# Mutating a helical minibinder against a MaoC-like protein

An arginine on a target loop meets the starting binder through packing, a hydrogen bond and a salt bridge. It belongs to a MaoC-like domain-containing protein from Planctomycetota, and the binder is a 70-residue design with two helices. All structures and binding effects described here are inferred by computation, not observed in experiments.

Target sequence: MSTSEVVEPLRFNPTESVQPVQSTPTLYSEDIQVGDSWTTEPRQITSEDVSEFASLTGDHTPLHGQDGAASPYGKPIAHGLLGLSILAGLGTNHPKASTLAFVAIEEWQFLAPVFFGDTVQARNEIIKIDPHGRRAVKVRWLRQLINEEGRVVQQGHFITLVGSKSRMTAKPR

Starting binder: SELEEIMAVVRANMRKIFKVEGEASEKRLRDFGFSDEEVADWKKEYPEAFPQVMAVLREGVRLGIEAANS

Structure prediction before any mutation:
Amino acid sequence: MSTSEVVEPLRFNPTESVQPVQSTPTLYSEDIQVGDSWTTEPRQITSEDVSEFASLTGDHTPLHGQDGAASPYGKPIAHGLLGLSILAGLGTNHPKASTLAFVAIEEWQFLAPVFFGDTVQARNEIIKIDPHGRRAVKVRWLRQLINEEGRVVQQGHFITLVGSKSRMTAKPR
Amino acid sequence: SELEEIMAVVRANMRKIFKVEGEASEKRLRDFGFSDEEVADWKKEYPEAFPQVMAVLREGVRLGIEAANS
């Protein structure tokens, strides 16, 4: 009903290194703590990405047209949700976690446009962990989409359930 | 309005996606060993996520339309 209060964007402090994608064991609730953070490899947003996303969602708003004719910037703009979706996908292995379910998205802000051809990366930081039953924790992530200039173009919170390794091994009886 | 027309299409597609994702999540929870009671706790929260996602999408589309009309 009512909109959430707009939260002031968290300041992004770029680091010298981007954590590479690694073939690592899955992280469970026992393996994570508030303050843990990951930054993904860069990913270029292509015209093909935008075309496929428009078909998938049905959002054929002319602003996202390939030639940029309807764009006030003189060049095509990617869908906000495409940026959010790429952020979520990039985060799959940063970290690779036992994510069981999506719970919520909160306090999301679109801070700047993303253009076709822009390169983005995601930063994911755990800012809160709460119990969720016996087998999981509810994790609040600060997630940020960052362009090649180091500018945060989107940010907000994801809430997910992450499973417990010790409780996962309990066999039904 | 242009916003409402676009959002009507987006909402319909997102409703379908949300249903499929919810079913997949329920299966993952049960396969992980969650009891019916534990799954029910998550199922109470999950429907509230849809309007949250739609509000994010609406804001994104609104900003796009605003930019196009400036």

That arginine is target R135. Each variant mutates the running best, initially the starting binder, and is compared with it. Mutations always refer to the binder.

## V56F

V56, in the second helix, rests against target W108 and F110. What does an aromatic ring do here?

Result: The variant ranks lower and cannot be placed reliably on the target. Phenylalanine may be too bulky for the space valine occupies.

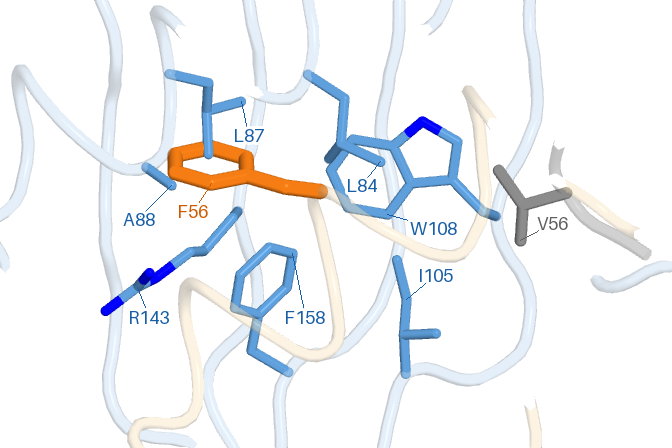
V56F overlaid on the earlier pose near target I105 and W108, with the old side chain gray, the new one orange and target residues blue. Here and below, any dashes link polar atoms that lie close in one sampled model; a bond that most other predictions lack is treated as absent in the text.

## F34Y and E38Q

Loop residue F34 contacts target L100 and R135, while E38 in the second helix forms a salt bridge with that arginine. What follows from adding a hydroxyl and removing a charge?

Result: The pair is predicted to diminish binding, and its placement is uncertain. Glutamine cannot form the salt bridge, and the hydroxyl may suit the leucine poorly, but their effects cannot be separated.

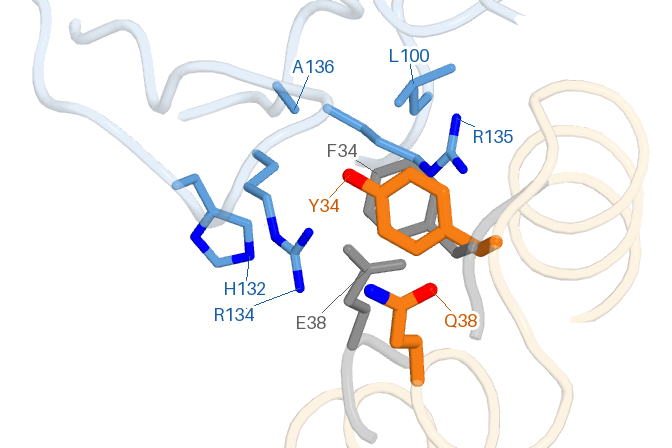
F34Y and E38Q with target L100 and R135.

## L29I

L29, in the first helix, lies against target L100. Does moving the side chain's branch matter?

Result: This variant ranks far lower, with no dependable binding arrangement. Isoleucine is similarly hydrophobic, so shape is the likely cause: branching next to the backbone changes the fit and suits helices less well.

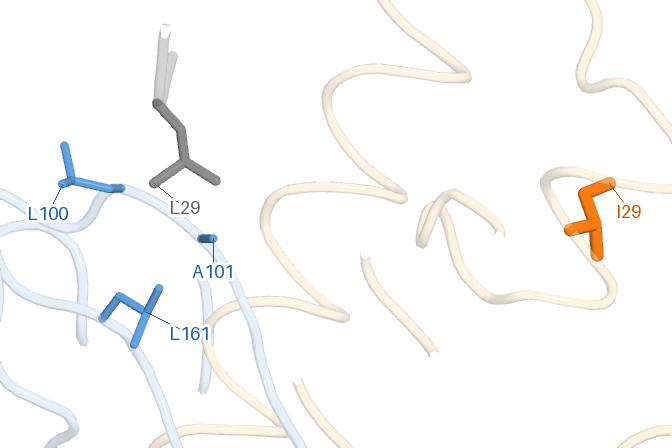
L29I overlaid on the earlier pose near target L100, A101 and L161.

## V10K and V61K

V10 in the first helix grazes target T57, and V61 in the second grazes target D59. How do lysines fare?

Result: Binding is predicted to diminish, and the docking becomes uncertain. Despite the nearby aspartate, long charged side chains may fit poorly at one or both sites.

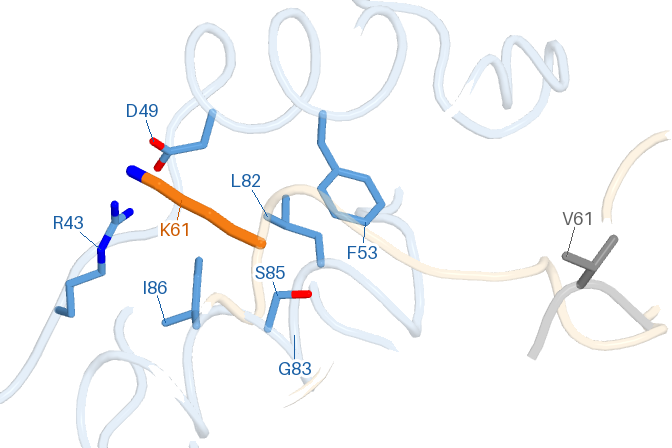
V61K overlaid on the earlier pose near target F53, L82 and I86.

## G64S

G64, in the second helix, only brushes target L63. What does a small polar side chain change?

Result: G64S is predicted to boost binding and becomes the running best. Serine lightly touches target T61, L63 and H64, and the binder's own L63 gains contact with target F110. Replacing flexible glycine may also steady the helix.

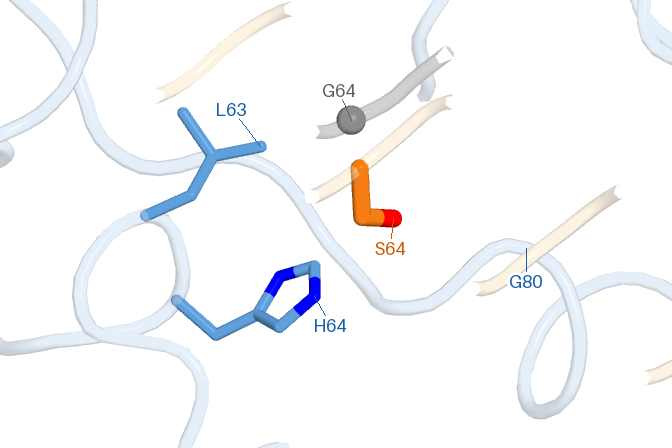
G64S with target L63 and H64.

## I6T and S25A

In the first helix, I6 contacts target D59 and S25 contacts target A101. What happens when one gains a hydroxyl and the other loses one?

Result: The ranking falls sharply, and no trustworthy complex emerges. Either a smaller residue at 6 or the lost hydroxyl at 25 could be responsible.

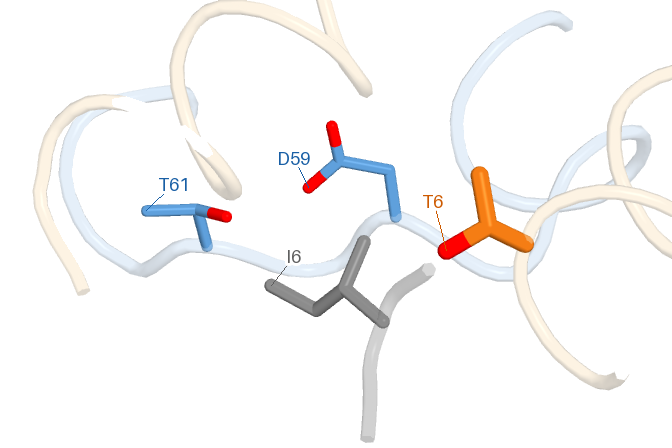
I6T overlaid on the earlier pose near target D59 and T61.

## P47K and A67L

Both lie in the second helix, where P47 makes no lasting target contact and A67 touches target L63 and P72. How do lysine and leucine compare?

Result: The variant ranks higher, and both mutations carry forward. K47 stays off the target, and L67 contacts target L63. Binder W42 hydrogen-bonds to the backbone of target F102, and binder E45 engages target V103 and K138, although the E38 salt bridge disappears. Removing proline may regularize the helix, or leucine may supply more hydrophobic surface.

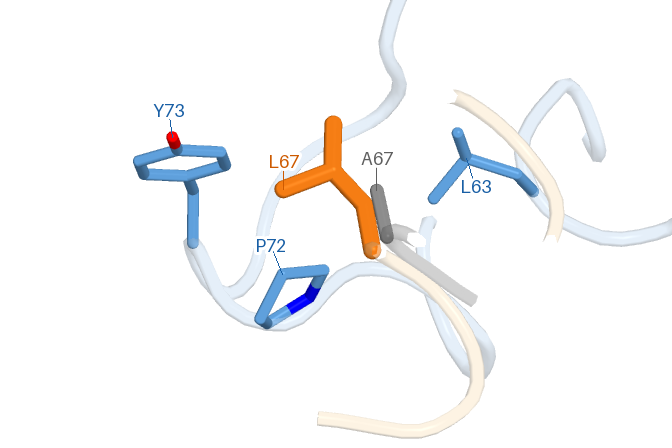
A67L with target L63, P72 and Y73.

## I6T and P51D

I6 still contacts target D59, while P51 in the second helix has no persistent partner. How does threonine fare alongside an aspartate?

Result: Predicted binding gets a boost, making this the running best. T6 keeps its contact and D51 makes no stable one. Binder V10, F18 and Q52 gain contacts with target D59, F102 and A104, respectively, perhaps because the helices settle differently without proline. Threonine is tolerated here, which casts suspicion on S25A in the earlier pairing.

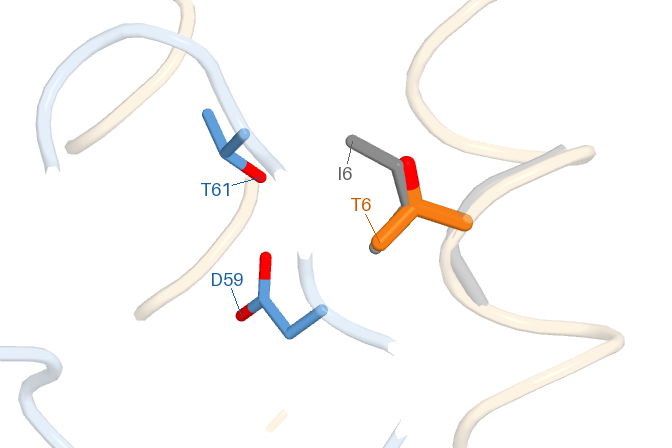
I6T with target D59 and T61.

## E2W and L67Y

E2, at the start of the first helix, skims target T61 and P62, and L67 contacts target L63 and P72. What do aromatics do at the binder's ends?

Result: The ranking is essentially unchanged, so the running best stays. W2 meets target P62, and Y67 meets target P72 and Y73. Losses may offset these gains, including a hydrogen bond from binder S64 to target H64.

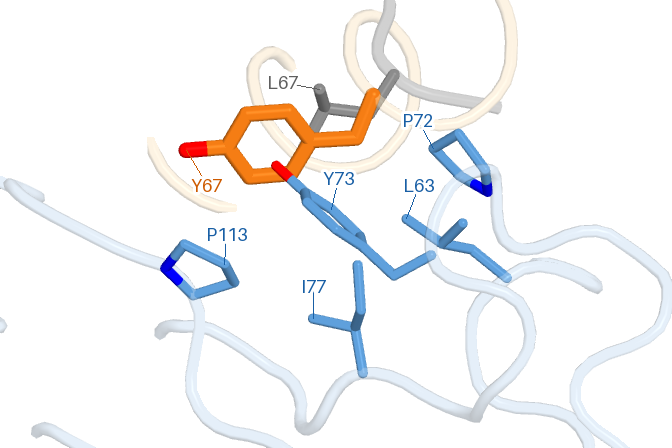
L67Y with target L63, P72 and Y73.

## F18R and F32V

In the first helix, F18 touches target F102, while F32 spans target L100, R135, G163, S164 and M168. What is the effect of replacing both rings?

Result: Binding is predicted to diminish greatly. R18 has no lasting partner, and V32 reaches only target L100 and M168. Lost aromatic packing at either site plausibly contributes.

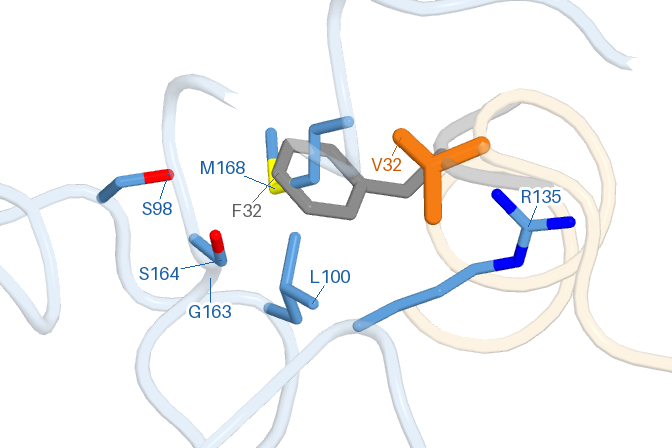
F32V with target L100, R135 and M168.

## V9F and F32M

V9 in the first helix sits against target G58, and F32 covers the patch between target L100 and M168. How do a ring at 9 and a flexible chain at 32 perform?

Result: They rank lower. F9 still meets G58. M32 keeps target L100 and M168 but loses G163 and S164, and its backbone hydrogen-bonds to R135 in place of binder G33. Methionine may cover this patch less well than a flat ring, though V9F could share responsibility.

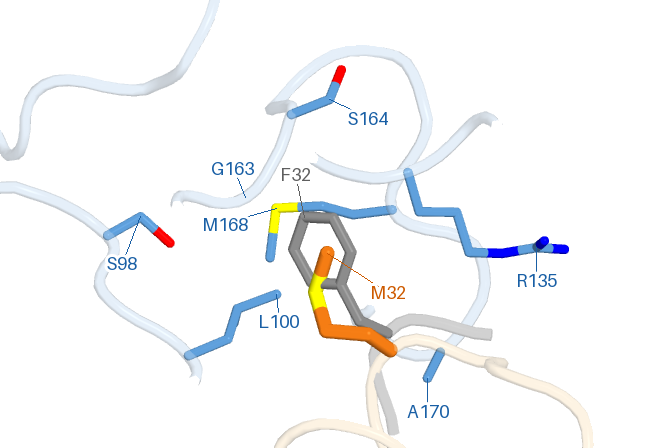
F32M with target L100, R135, G163, S164 and M168.

## E45A and Q52V

In the second helix, E45 touches target V103 and forms a salt bridge with K138. Q52 contacts target A104 and hydrogen-bonds to the I105 backbone. Can nonpolar residues stand in?

Result: The variant ranks much lower. A45 and V52 merely graze target V103 and I105, respectively. Neither side chain can make polar bonds, which probably explains the drop.

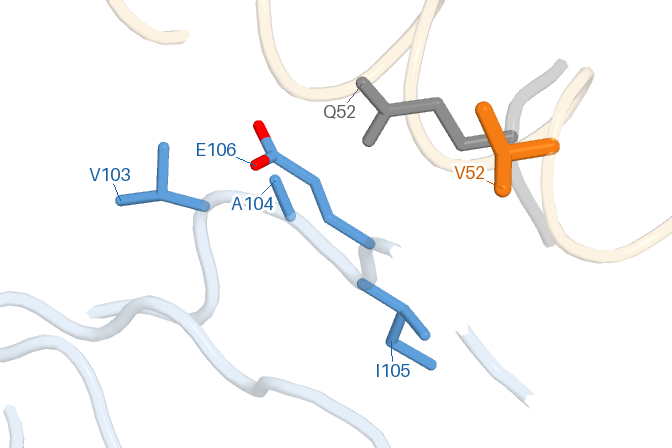
Q52V with target A104 and I105.

## V10L and L57R

V10 touches target D59, and L57 in the second helix rests on target L81. What do longer side chains bring?

Result: A large loss of binding is predicted. L10 shifts to target T57, R57 stays on L81, and binder F18 loses target F102. A charge against leucine may be costly, as may extra bulk at 10.

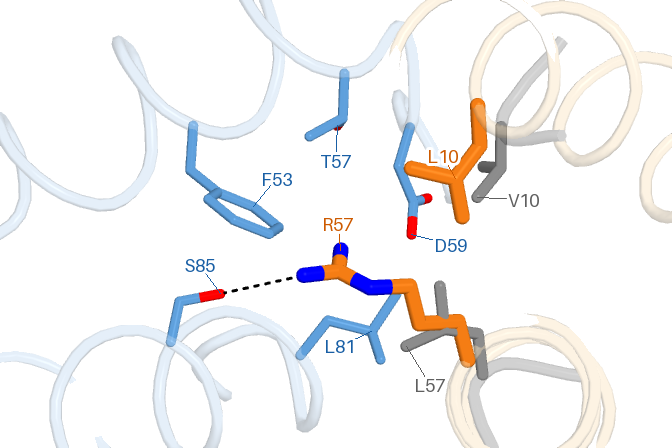
L57R and V10L with target T57, D59 and L81.

## F34W and L67T

F34 contacts target L100 and R135, and L67 contacts target L63 and P72. How do a larger ring and a smaller, polar residue fare?

Result: This pair ranks lower. W34 keeps R135 but trades L100 for target H132 and L161, while T67 retains its partners. As with tyrosine, an enlarged ring at 34 may fit poorly, though neither is tested alone.

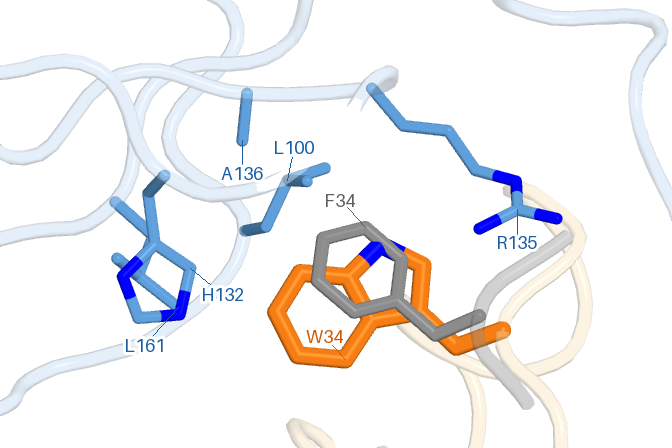
F34W with target L100, H132, R135 and L161.

## R28K and I65L

R28 in the first helix hydrogen-bonds to the backbone of target L100, and I65 in the second brushes target T61. Are these conservative swaps neutral?

Result: Together they are predicted to diminish binding. K28 touches L100 but bonds to the target T99 backbone instead, and L65 sits more firmly on T61. Binder F32 loses target R135. Arginine's hydrogen-bond geometry may matter beyond its charge.

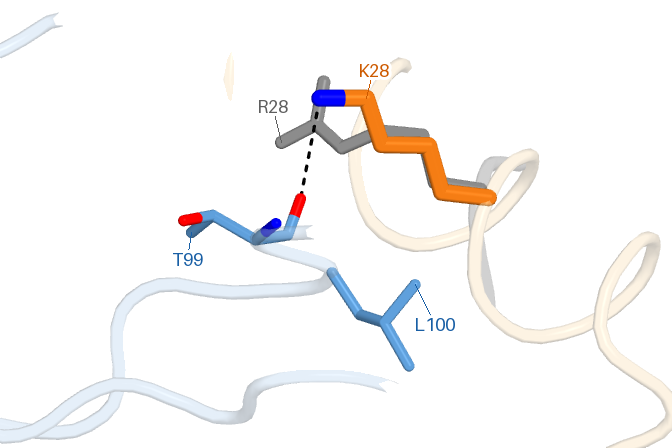
R28K with target T99 and L100.

## L63A and A68L

Late in the second helix, binder L63 contacts target F110 and A68 contacts target L63. What comes of exchanging their side chains?

Result: The exchange lowers the ranking. A63 loses its hold on the target, while L68 reaches target P62, L63 and A70. That wider reach may not repay the lost leucine–phenylalanine packing.

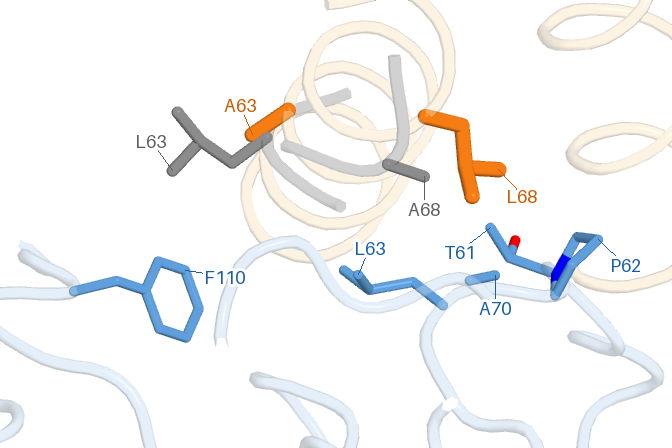
A68L and L63A with target P62, L63, A70 and F110.

## V9E and L57F

V9 lies against target G58, and L57 against target L81. How do an acid and an aromatic ring suit these places?

Result: The pair is predicted to boost binding and is carried forward. Both keep their partners, and binder V10 gains target T57. Phenylalanine preserves the hydrophobic match that arginine lacks, and glutamate favors helices more than valine does, so either could help.

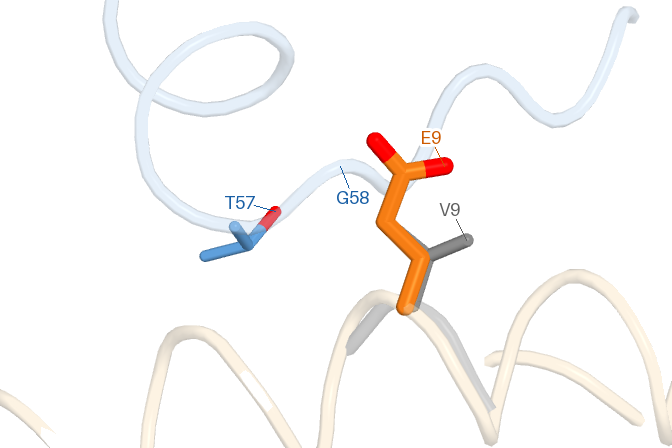
V9E with target T57 and G58.

## Q52Y and V53W

Q52 contacts target A104 and bonds to the I105 backbone, while neighboring V53 touches target F102 and I105. What happens with large aromatics?

Result: The variant ranks far lower. Y52 hydrogen-bonds to the backbone of target E107 and W108 instead of I105, and W53 reaches target L81 and L84 but leaves F102. The bulk may displace the helix, since binder V56 also loses target I105.

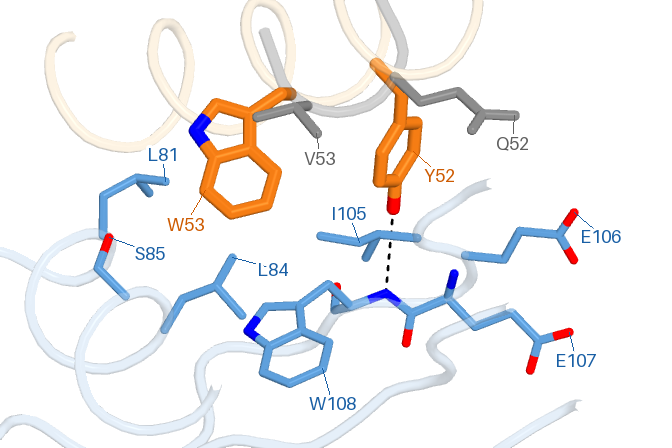
Q52Y and V53W with target L81, L84, I105 and W108.

## The final design

The best design overall carries I6T, V9E, P47K, P51D, L57F, G64S and A67L. It ranks far higher than the start, and its interface is predicted with confidence.

Final binder: SELEETMAEVRANMRKIFKVEGEASEKRLRDFGFSDEEVADWKKEYKEAFDQVMAVFREGVRLSIELANS

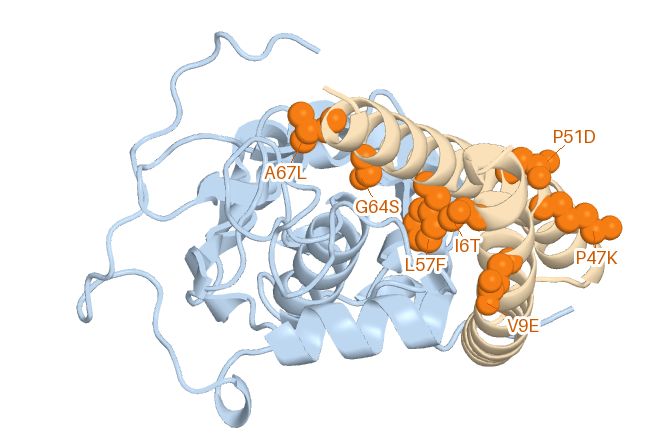
The final complex, with the target pale blue, the binder pale orange and side chains that differ from the start as orange spheres.

## What this target wants

The predictions favor closely fitted hydrophobic side chains: binder L29, F32 and F34 around target L100, V53 and V56 against target I105, F57 on target L81, and L63 on target F110. They also favor keeping the polar anchors, with binder R28 and Q52 bonding to the target backbone and E45 pairing with target K138. Serine suits position 64 better than glycine, and designs with S25 retained and the prolines at 47 and 51 replaced fare well.

The predictions argue against isoleucine at 29 and phenylalanine at 56, each tested alone. Paired mutations suggest, less certainly, avoiding loss of the ring at 32, larger aromatics at 34, bulk at 10, 52 and 53, and positive charge at 57. Extra contacts alone do not ensure stronger predicted binding.